A nanobody against a Streptomyces helix-turn-helix protein

The surface this nanobody covers is made of helices and adjoining loops, where leucine and isoleucine side chains lie among glutamines, glutamates and arginines. It belongs to a sigma factor-like helix-turn-helix DNA-binding protein from Streptomyces, and the sequence here may be just one domain. Every structure and outcome below is a computer prediction, with no laboratory measurement behind it.

Target: MCWRQATPLDAPGENPIGEEDRQLLILLVSGLKDEAIARQLGWSVRTMRRRMSRLLESLGAANRFQAGVIAARSGWL

Starting nanobody: QVQLQESGGGLVQPGGSLRLSCAASGSDLSDYNVGWYRQPPGKQREWVATIFSDGTTRYADSVKGRFAISRDNAKNTVYLQMNDLKPEDTAVYYCNAVRNGEESWGQGTQVTVSS

Here is the predicted structure of the unmutated complex.
């Protein structure tokens, strides 16, 4: 009889972000201007800023610097 | 510092295929986010596709299902496979690579889709 793993391999707090949010975080920590971030995602700058604001809120980050620190510590990058 | 060179452009009939290459030198491309862009005659440069450092991809709606971006780290190259080409795909195609505040562009390769 084989023992099953007790919990999923991905804990809730370490994998709640979607693919699009991860892509945005990758670009955020790349040190790009808003126009270049938006360009890499195929978005307008307005859309990019709206999505960035939602991402900061979901992470509990007060600013983009804090979001970058959270992403780095979480191993998402 | 990464240097980029596009190749694989040319003249092709509607419905045809081409594969563009974005070859990198001077740095390992594996950690970069790499995008393809195009500039149609008389129009502004527009985004086509991106492959991110985590291996995920995004595409412009106008090319979804016809174009595929991929990465070959052993060859330090990113590809854009273009299938079912249409006259509106005619443009100069550029790649760029982005990492840690660095953004580099290639010089472009012409793709012409004409009957």

Numbering runs sequentially along each chain and follows no antibody scheme. The nanobody's CDR1 loop meets the target's L27, CDR2 reaches from E19 to L41, and CDR3 touches S30, L32, R39 and Q40. Framework residues Y37, W47 and W105 cover the target's R39, L41 and G42. All substitutions are in the nanobody, and each variant is built on and compared with the reference, the best design so far.

Q: What happens with V to I at position 98, in CDR3?

A: The variant is a much poorer predicted binder. V98 rests against the target's L32 and Q40, whereas with isoleucine no reliable binding pose emerges. Isoleucine adds just one carbon, so the fit here may be tight.

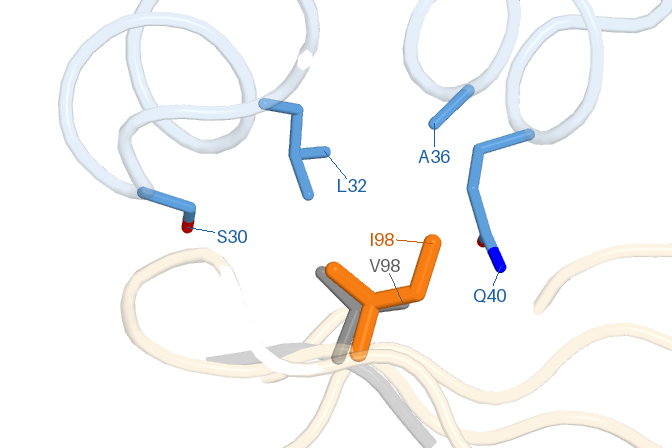
V to I at position 98 beside target S30, L32, A36 and Q40, with the old side chain gray, the new one orange and target residues blue. Each close-up shows one of several predicted models, with close polar atoms joined by dashes; the text counts only contacts that most of the models share.

Q: What about D to S at position 54, in CDR2, with N to D at position 100, in CDR3?

A: Together they make a far poorer predicted binder. D54 forms a salt bridge with the target's R22 and lies against I26, while N100 only grazes S30. Serine cannot keep the salt bridge and aspartate adds a charge, but the variant has no dependable pose to show which matters.

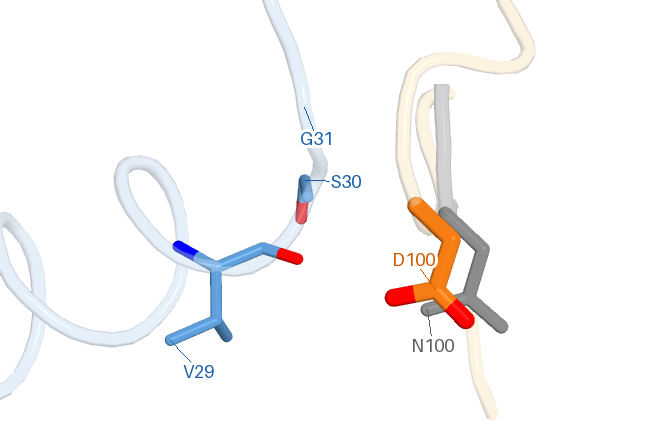
N to D at position 100, overlaid on the reference pose, near target V29, S30 and G31.

Q: How does T to I at position 50, in CDR2, fare?

A: It gives a much poorer predicted binder. T50 sits against the target's Q40 and hydrogen-bonds to its backbone. Isoleucine is bulkier and has no hydroxyl, either of which could explain why the placement becomes uncertain.

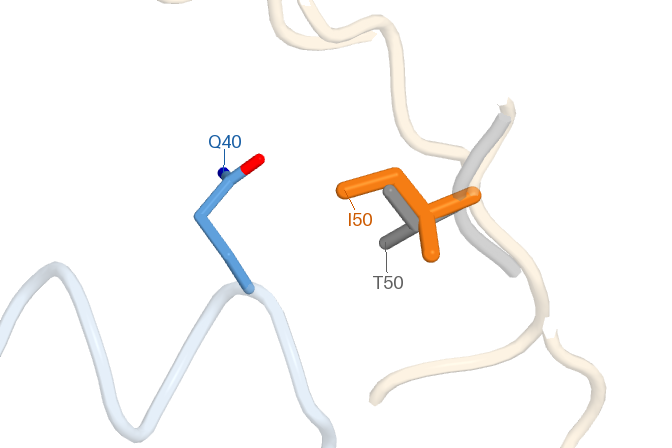
T to I at position 50 beside target Q40.

Q: What follows from D to F at position 54 with G to H at position 101, in CDR3?

A: The result is a far poorer predicted binder, with no trustworthy pose. Phenylalanine gives up the charge that pairs with the target's R22. Histidine adds a ring where G101 makes a backbone-to-backbone hydrogen bond with the target's S30. Either could be responsible.

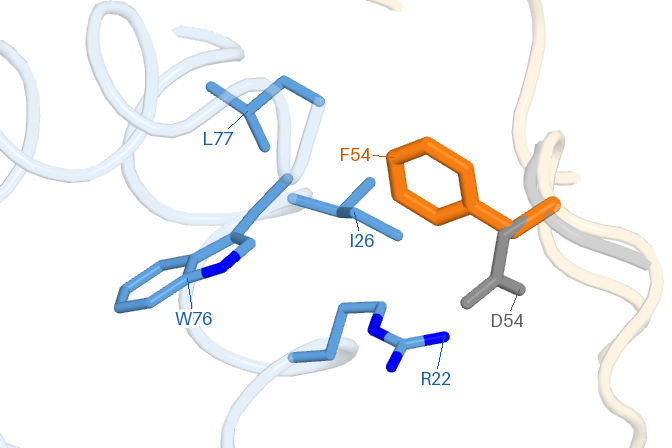
D to F at position 54, overlaid on the reference pose, near target R22, I26, W76 and L77.

Q: And N to G at position 33, in CDR1, with T to H at position 50?

A: This pair yields a much poorer predicted binder that cannot be placed with confidence. Glycine removes the side chain that leans on the target's L27, and histidine puts a ring where threonine fits against Q40. Their effects cannot be separated.

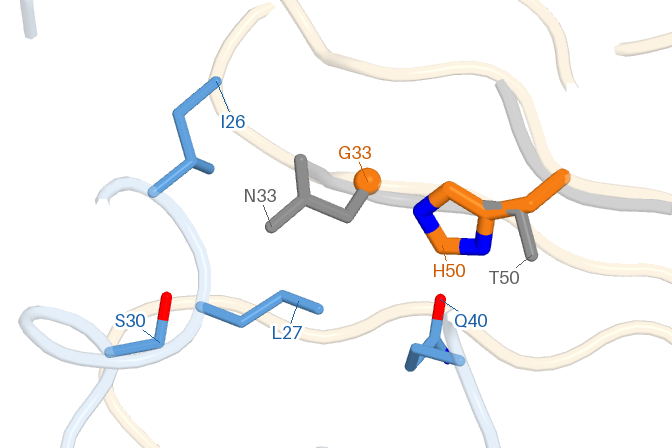
N to G at position 33 and T to H at position 50, overlaid on the reference pose, near target L27 and Q40.

Q: What does T to R at position 50 do?

A: It produces a far poorer predicted binder, without a settled pose. Arginine can donate hydrogen bonds, but it is long and charged. Threonine's compact reach to the backbone of the target's Q40 seems hard to reproduce with a larger residue.

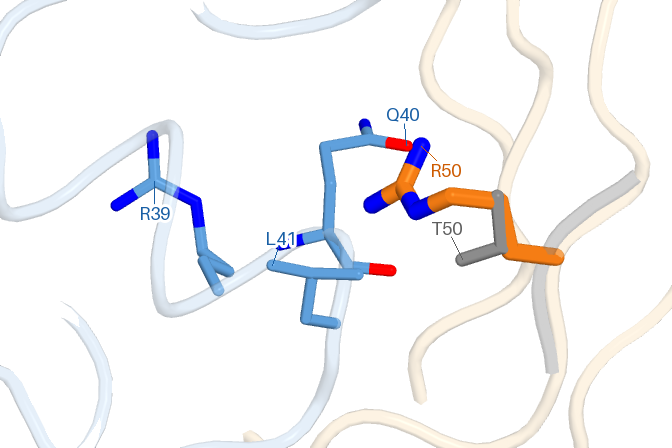
T to R at position 50, overlaid on the reference pose, near target R39, Q40 and L41.

Q: How does G to D at position 101 compare?

A: The variant is a poorer predicted binder, and its pose is uncertain. G101 bonds to the target's S30 through its backbone. Having no side chain, glycine may allow a close approach or a loop shape that aspartate hinders.

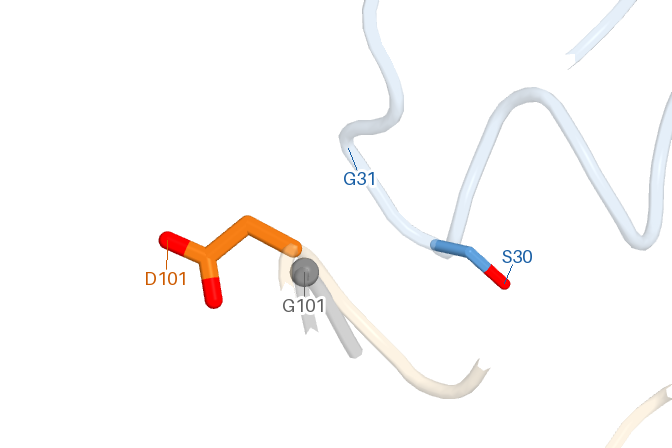
G to D at position 101 beside target S30 and G31.

Q: What comes of N to I at position 33 with F to H at position 52, in CDR2?

A: A much poorer predicted binder results, lacking a reliable pose. N33 touches the target's L27, and F52 covers Q23, L27 and L41. A smaller, more polar ring may suit those leucines less well, though the isoleucine could also be at fault.

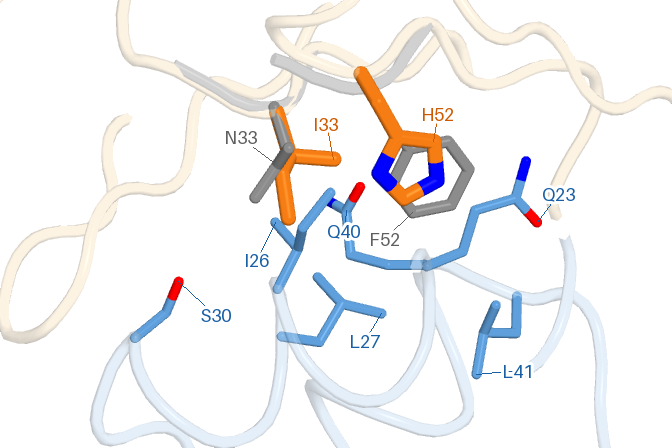
N to I at position 33 and F to H at position 52, overlaid on the reference pose, near target Q23, L27 and L41.

Q: What about R to N at position 99, in CDR3?

A: This variant is a better predicted binder and becomes the reference. Arginine and asparagine both merely brush the target's S30, so the contacts do not explain the gain.

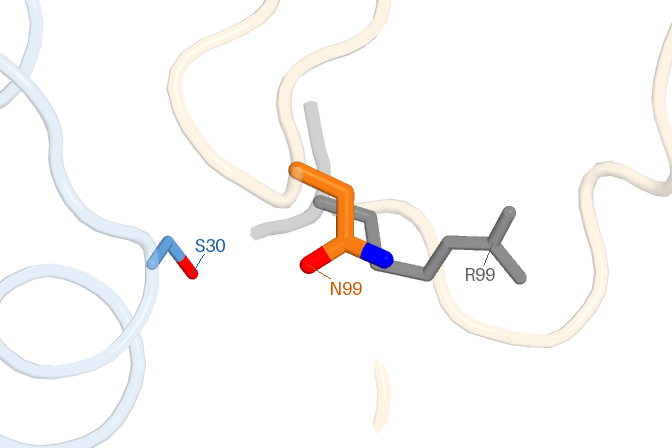
R to N at position 99 near target S30.

Q: What happens with S to D at position 53 and T to N at position 57, both in CDR2?

A: They make a far poorer predicted binder, with no dependable pose. S53 has only slight contact with the target's I26, as T57 does with E19 and Q23. Such light contacts leave the loss unexplained.

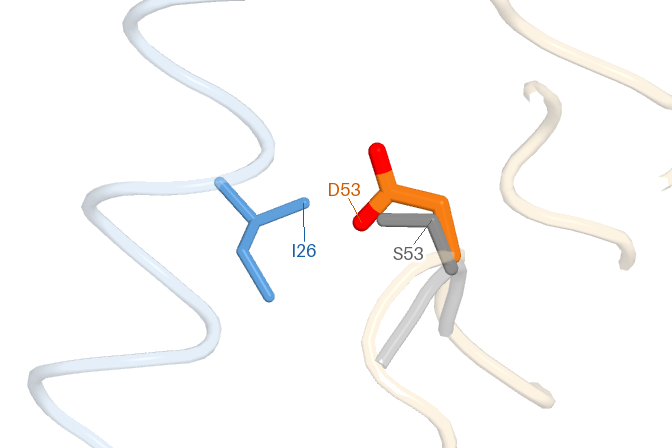
S to D at position 53, overlaid on the reference pose, near target I26.

Q: How do D to N at position 54 and R to K at position 58, both in CDR2, fare?

A: The pair gives a better predicted binder, and both join N99 in the reference. N54 stays against the target's I26 but loses the R22 salt bridge, which is therefore dispensable here. K58 keeps arginine's salt bridge to the target's E20 and hydrogen bond to the L41 backbone, while its packing shifts from Q23 to E20 and L41. Neither substitution can take the credit alone.

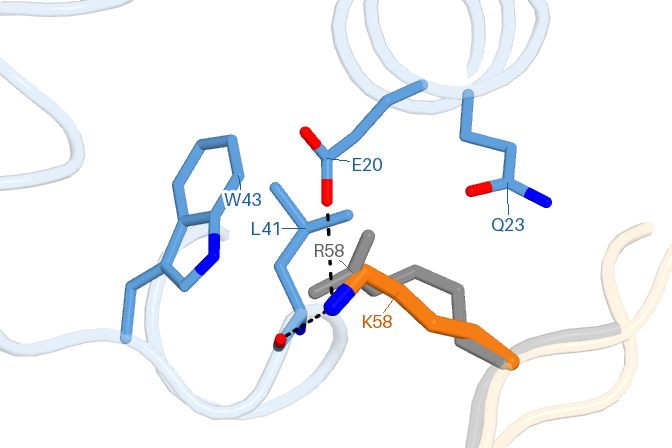
R to K at position 58 among target E20, Q23, L41 and W43.

Q: What follows from D to T at position 31 with V to T at position 34, both in CDR1?

A: A better predicted binder emerges, and both are carried forward. Before and after, position 31 has no lasting target contact and position 34 only skims the target's Q40. Elsewhere, the nanobody's Y37 gains a hydrogen bond to Q40 and W47 now presses against it, suggesting an indirect effect on the fit.

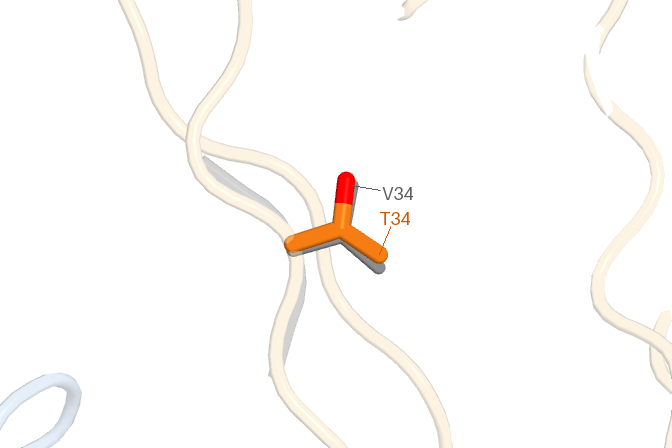
V to T at position 34, with no target residue close enough to draw.

Q: And G to N at position 35, in CDR1, with E to R at position 103, in CDR3?

A: This is a much poorer predicted binder, with its placement in doubt. G35 lies just within reach of the target's Q40, and E103 forms a salt bridge with R39. Reversing that charge probably brings repulsion, although asparagine might also crowd Q40.

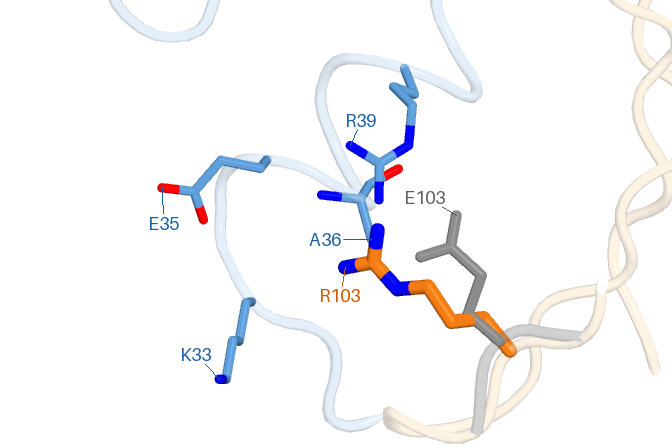
E to R at position 103, overlaid on the reference pose, near target K33, E35, A36 and R39.

Q: What do S to G at position 53 and T to M at position 56, in CDR2, do?

A: They leave a far poorer predicted binder and no reliable pose. S53 only grazes the target's I26, but T56 rests on E19 and hydrogen-bonds to Q23. Methionine lacks the hydroxyl for that bond, and glycine may loosen the loop, so either could contribute.

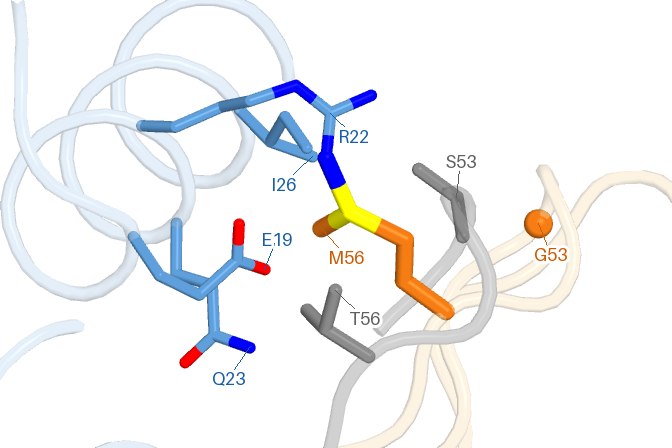
S to G at position 53 and T to M at position 56 near target E19, R22, Q23 and I26.

Q: How does N to L at position 96, in CDR3, compare?

A: Leucine makes a much poorer predicted binder. N96 hydrogen-bonds to the target's Q40, while L96 hardly reaches R39 and Q40. The side chains are similar in size, which points to the lost polar group as the cause.

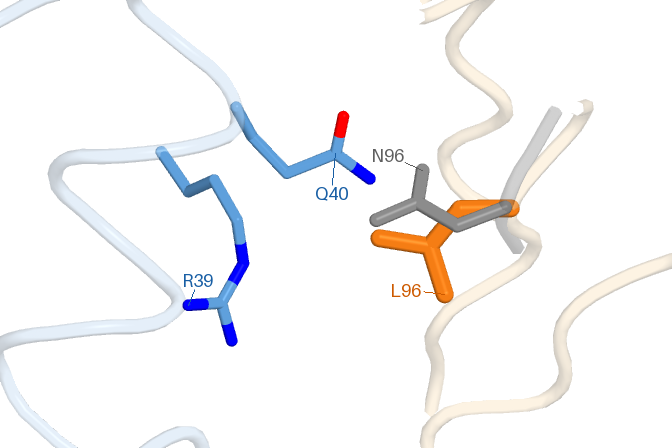
N to L at position 96 beside target R39 and Q40.

Q: What comes of K to R at position 58 with N to D at position 100?

A: The variant is a poorer predicted binder. R58 keeps lysine's bonds to the target's E20 and L41, and packs against Q23, L41 and W43. In this reference N100 shares a backbone hydrogen bond with the target's S30, and D100 retains it. With these bonds intact, the contacts do not reveal which substitution is costly.

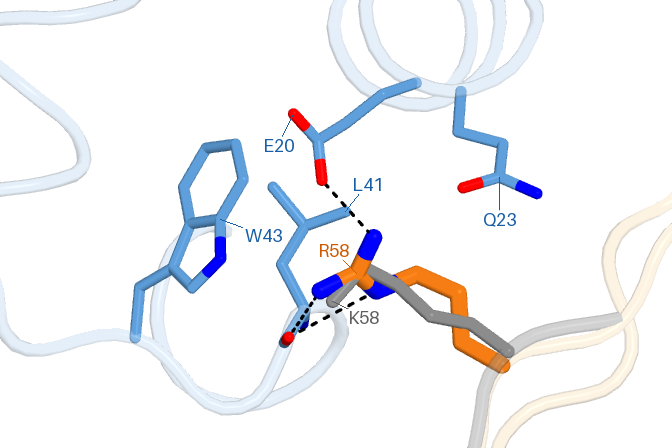
K to R at position 58 among target E20, Q23, L41 and W43.

Q: What happens with F to R at position 52?

A: It gives a far poorer predicted binder that finds no convincing pose. A flexible, charged side chain replaces the ring covering the target's Q23, L27 and L41. This largely nonpolar patch probably offers little to offset burying a charge.

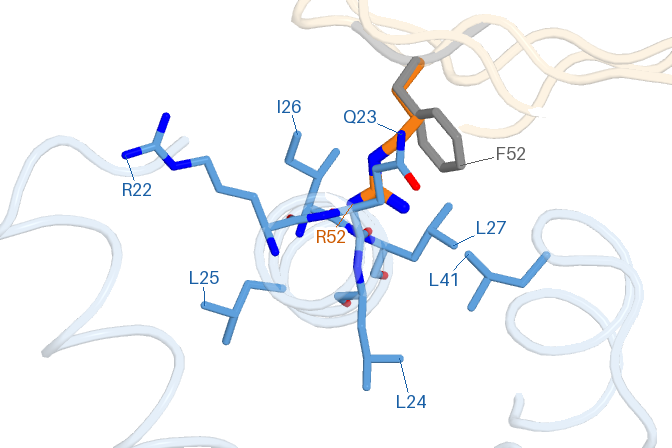
F to R at position 52, overlaid on the reference pose, near target Q23, L27 and L41.

Q: What about F to N at position 52 with N to Y at position 54?

A: Together they give a much poorer predicted binder, with no firm pose. Asparagine offers the target's L27 and L41 less nonpolar surface, and tyrosine adds bulk where N54 meets I26. The loss fits the other results at position 52, but tyrosine may share the blame.

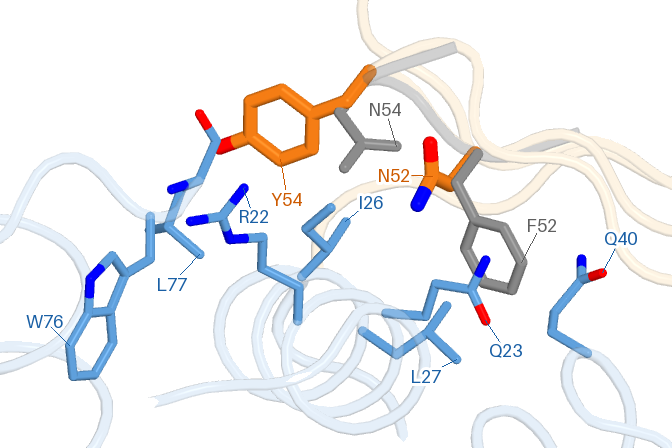
F to N at position 52 and N to Y at position 54, overlaid on the reference pose, near target R22, Q23, I26 and L27.

Q: How do T to I at position 50 and G to T at position 101 fare?

A: The outcome is a far poorer predicted binder with an uncertain pose. In this reference T50 hydrogen-bonds to both the backbone and side chain of the target's Q40, which isoleucine cannot do. Threonine adds a branched side chain where G101 meets the target's S30. Both positions have already resisted a single substitution.

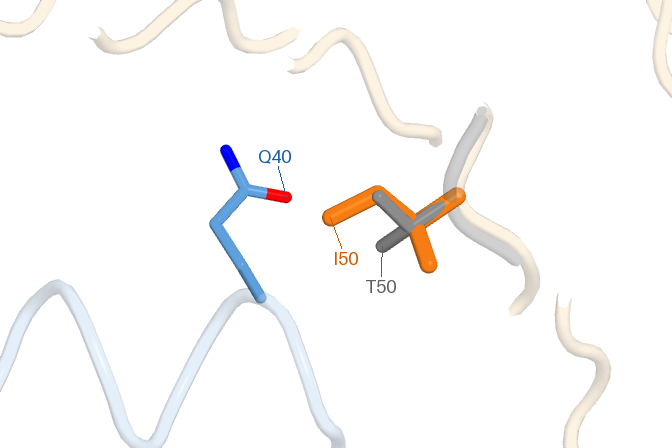
T to I at position 50, overlaid on the reference pose, beside target Q40.

The best design overall carries D to T at position 31, V to T at position 34, D to N at position 54, R to K at position 58 and R to N at position 99. It is a far better predicted binder than the start, and its interface is modelled with confidence.

Final nanobody: QVQLQESGGGLVQPGGSLRLSCAASGSDLSTYNTGWYRQPPGKQREWVATIFSNGTTKYADSVKGRFAISRDNAKNTVYLQMNDLKPEDTAVYYCNAVNNGEESWGQGTQVTVSS

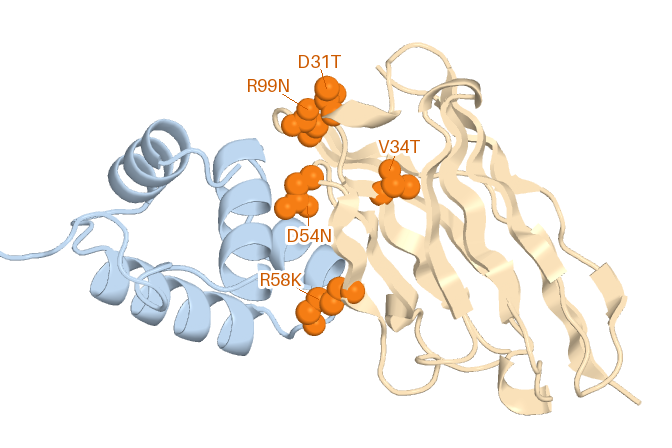
The whole final complex, with the target pale blue, the nanobody pale orange and side chains that differ from the start as orange spheres.

The predictions favor a binder that surrounds the target's Q40 with hydrogen-bonding side chains: a compact T50, N96 and framework Y37, with V98 and W47 packed alongside. They favor the nonpolar ring of F52 over the target's L27 and L41, and glycine at 101 where the backbones meet at S30. Single substitutions support the choices at 50, 52, 96, 98 and 101 most directly.

On weaker evidence, the predictions favor a negative E103 facing the target's R39, a positive K58 facing E20, and the hydroxyl of T56 beside Q23. A salt bridge to the target's R22 appears optional. They argue against extra bulk at 50, 98 or 101, a nonpolar residue at 96, and a polar or charged one at 52. The predicted gains come from substitutions that are conservative or lie at the margins, leaving the central side chains in place.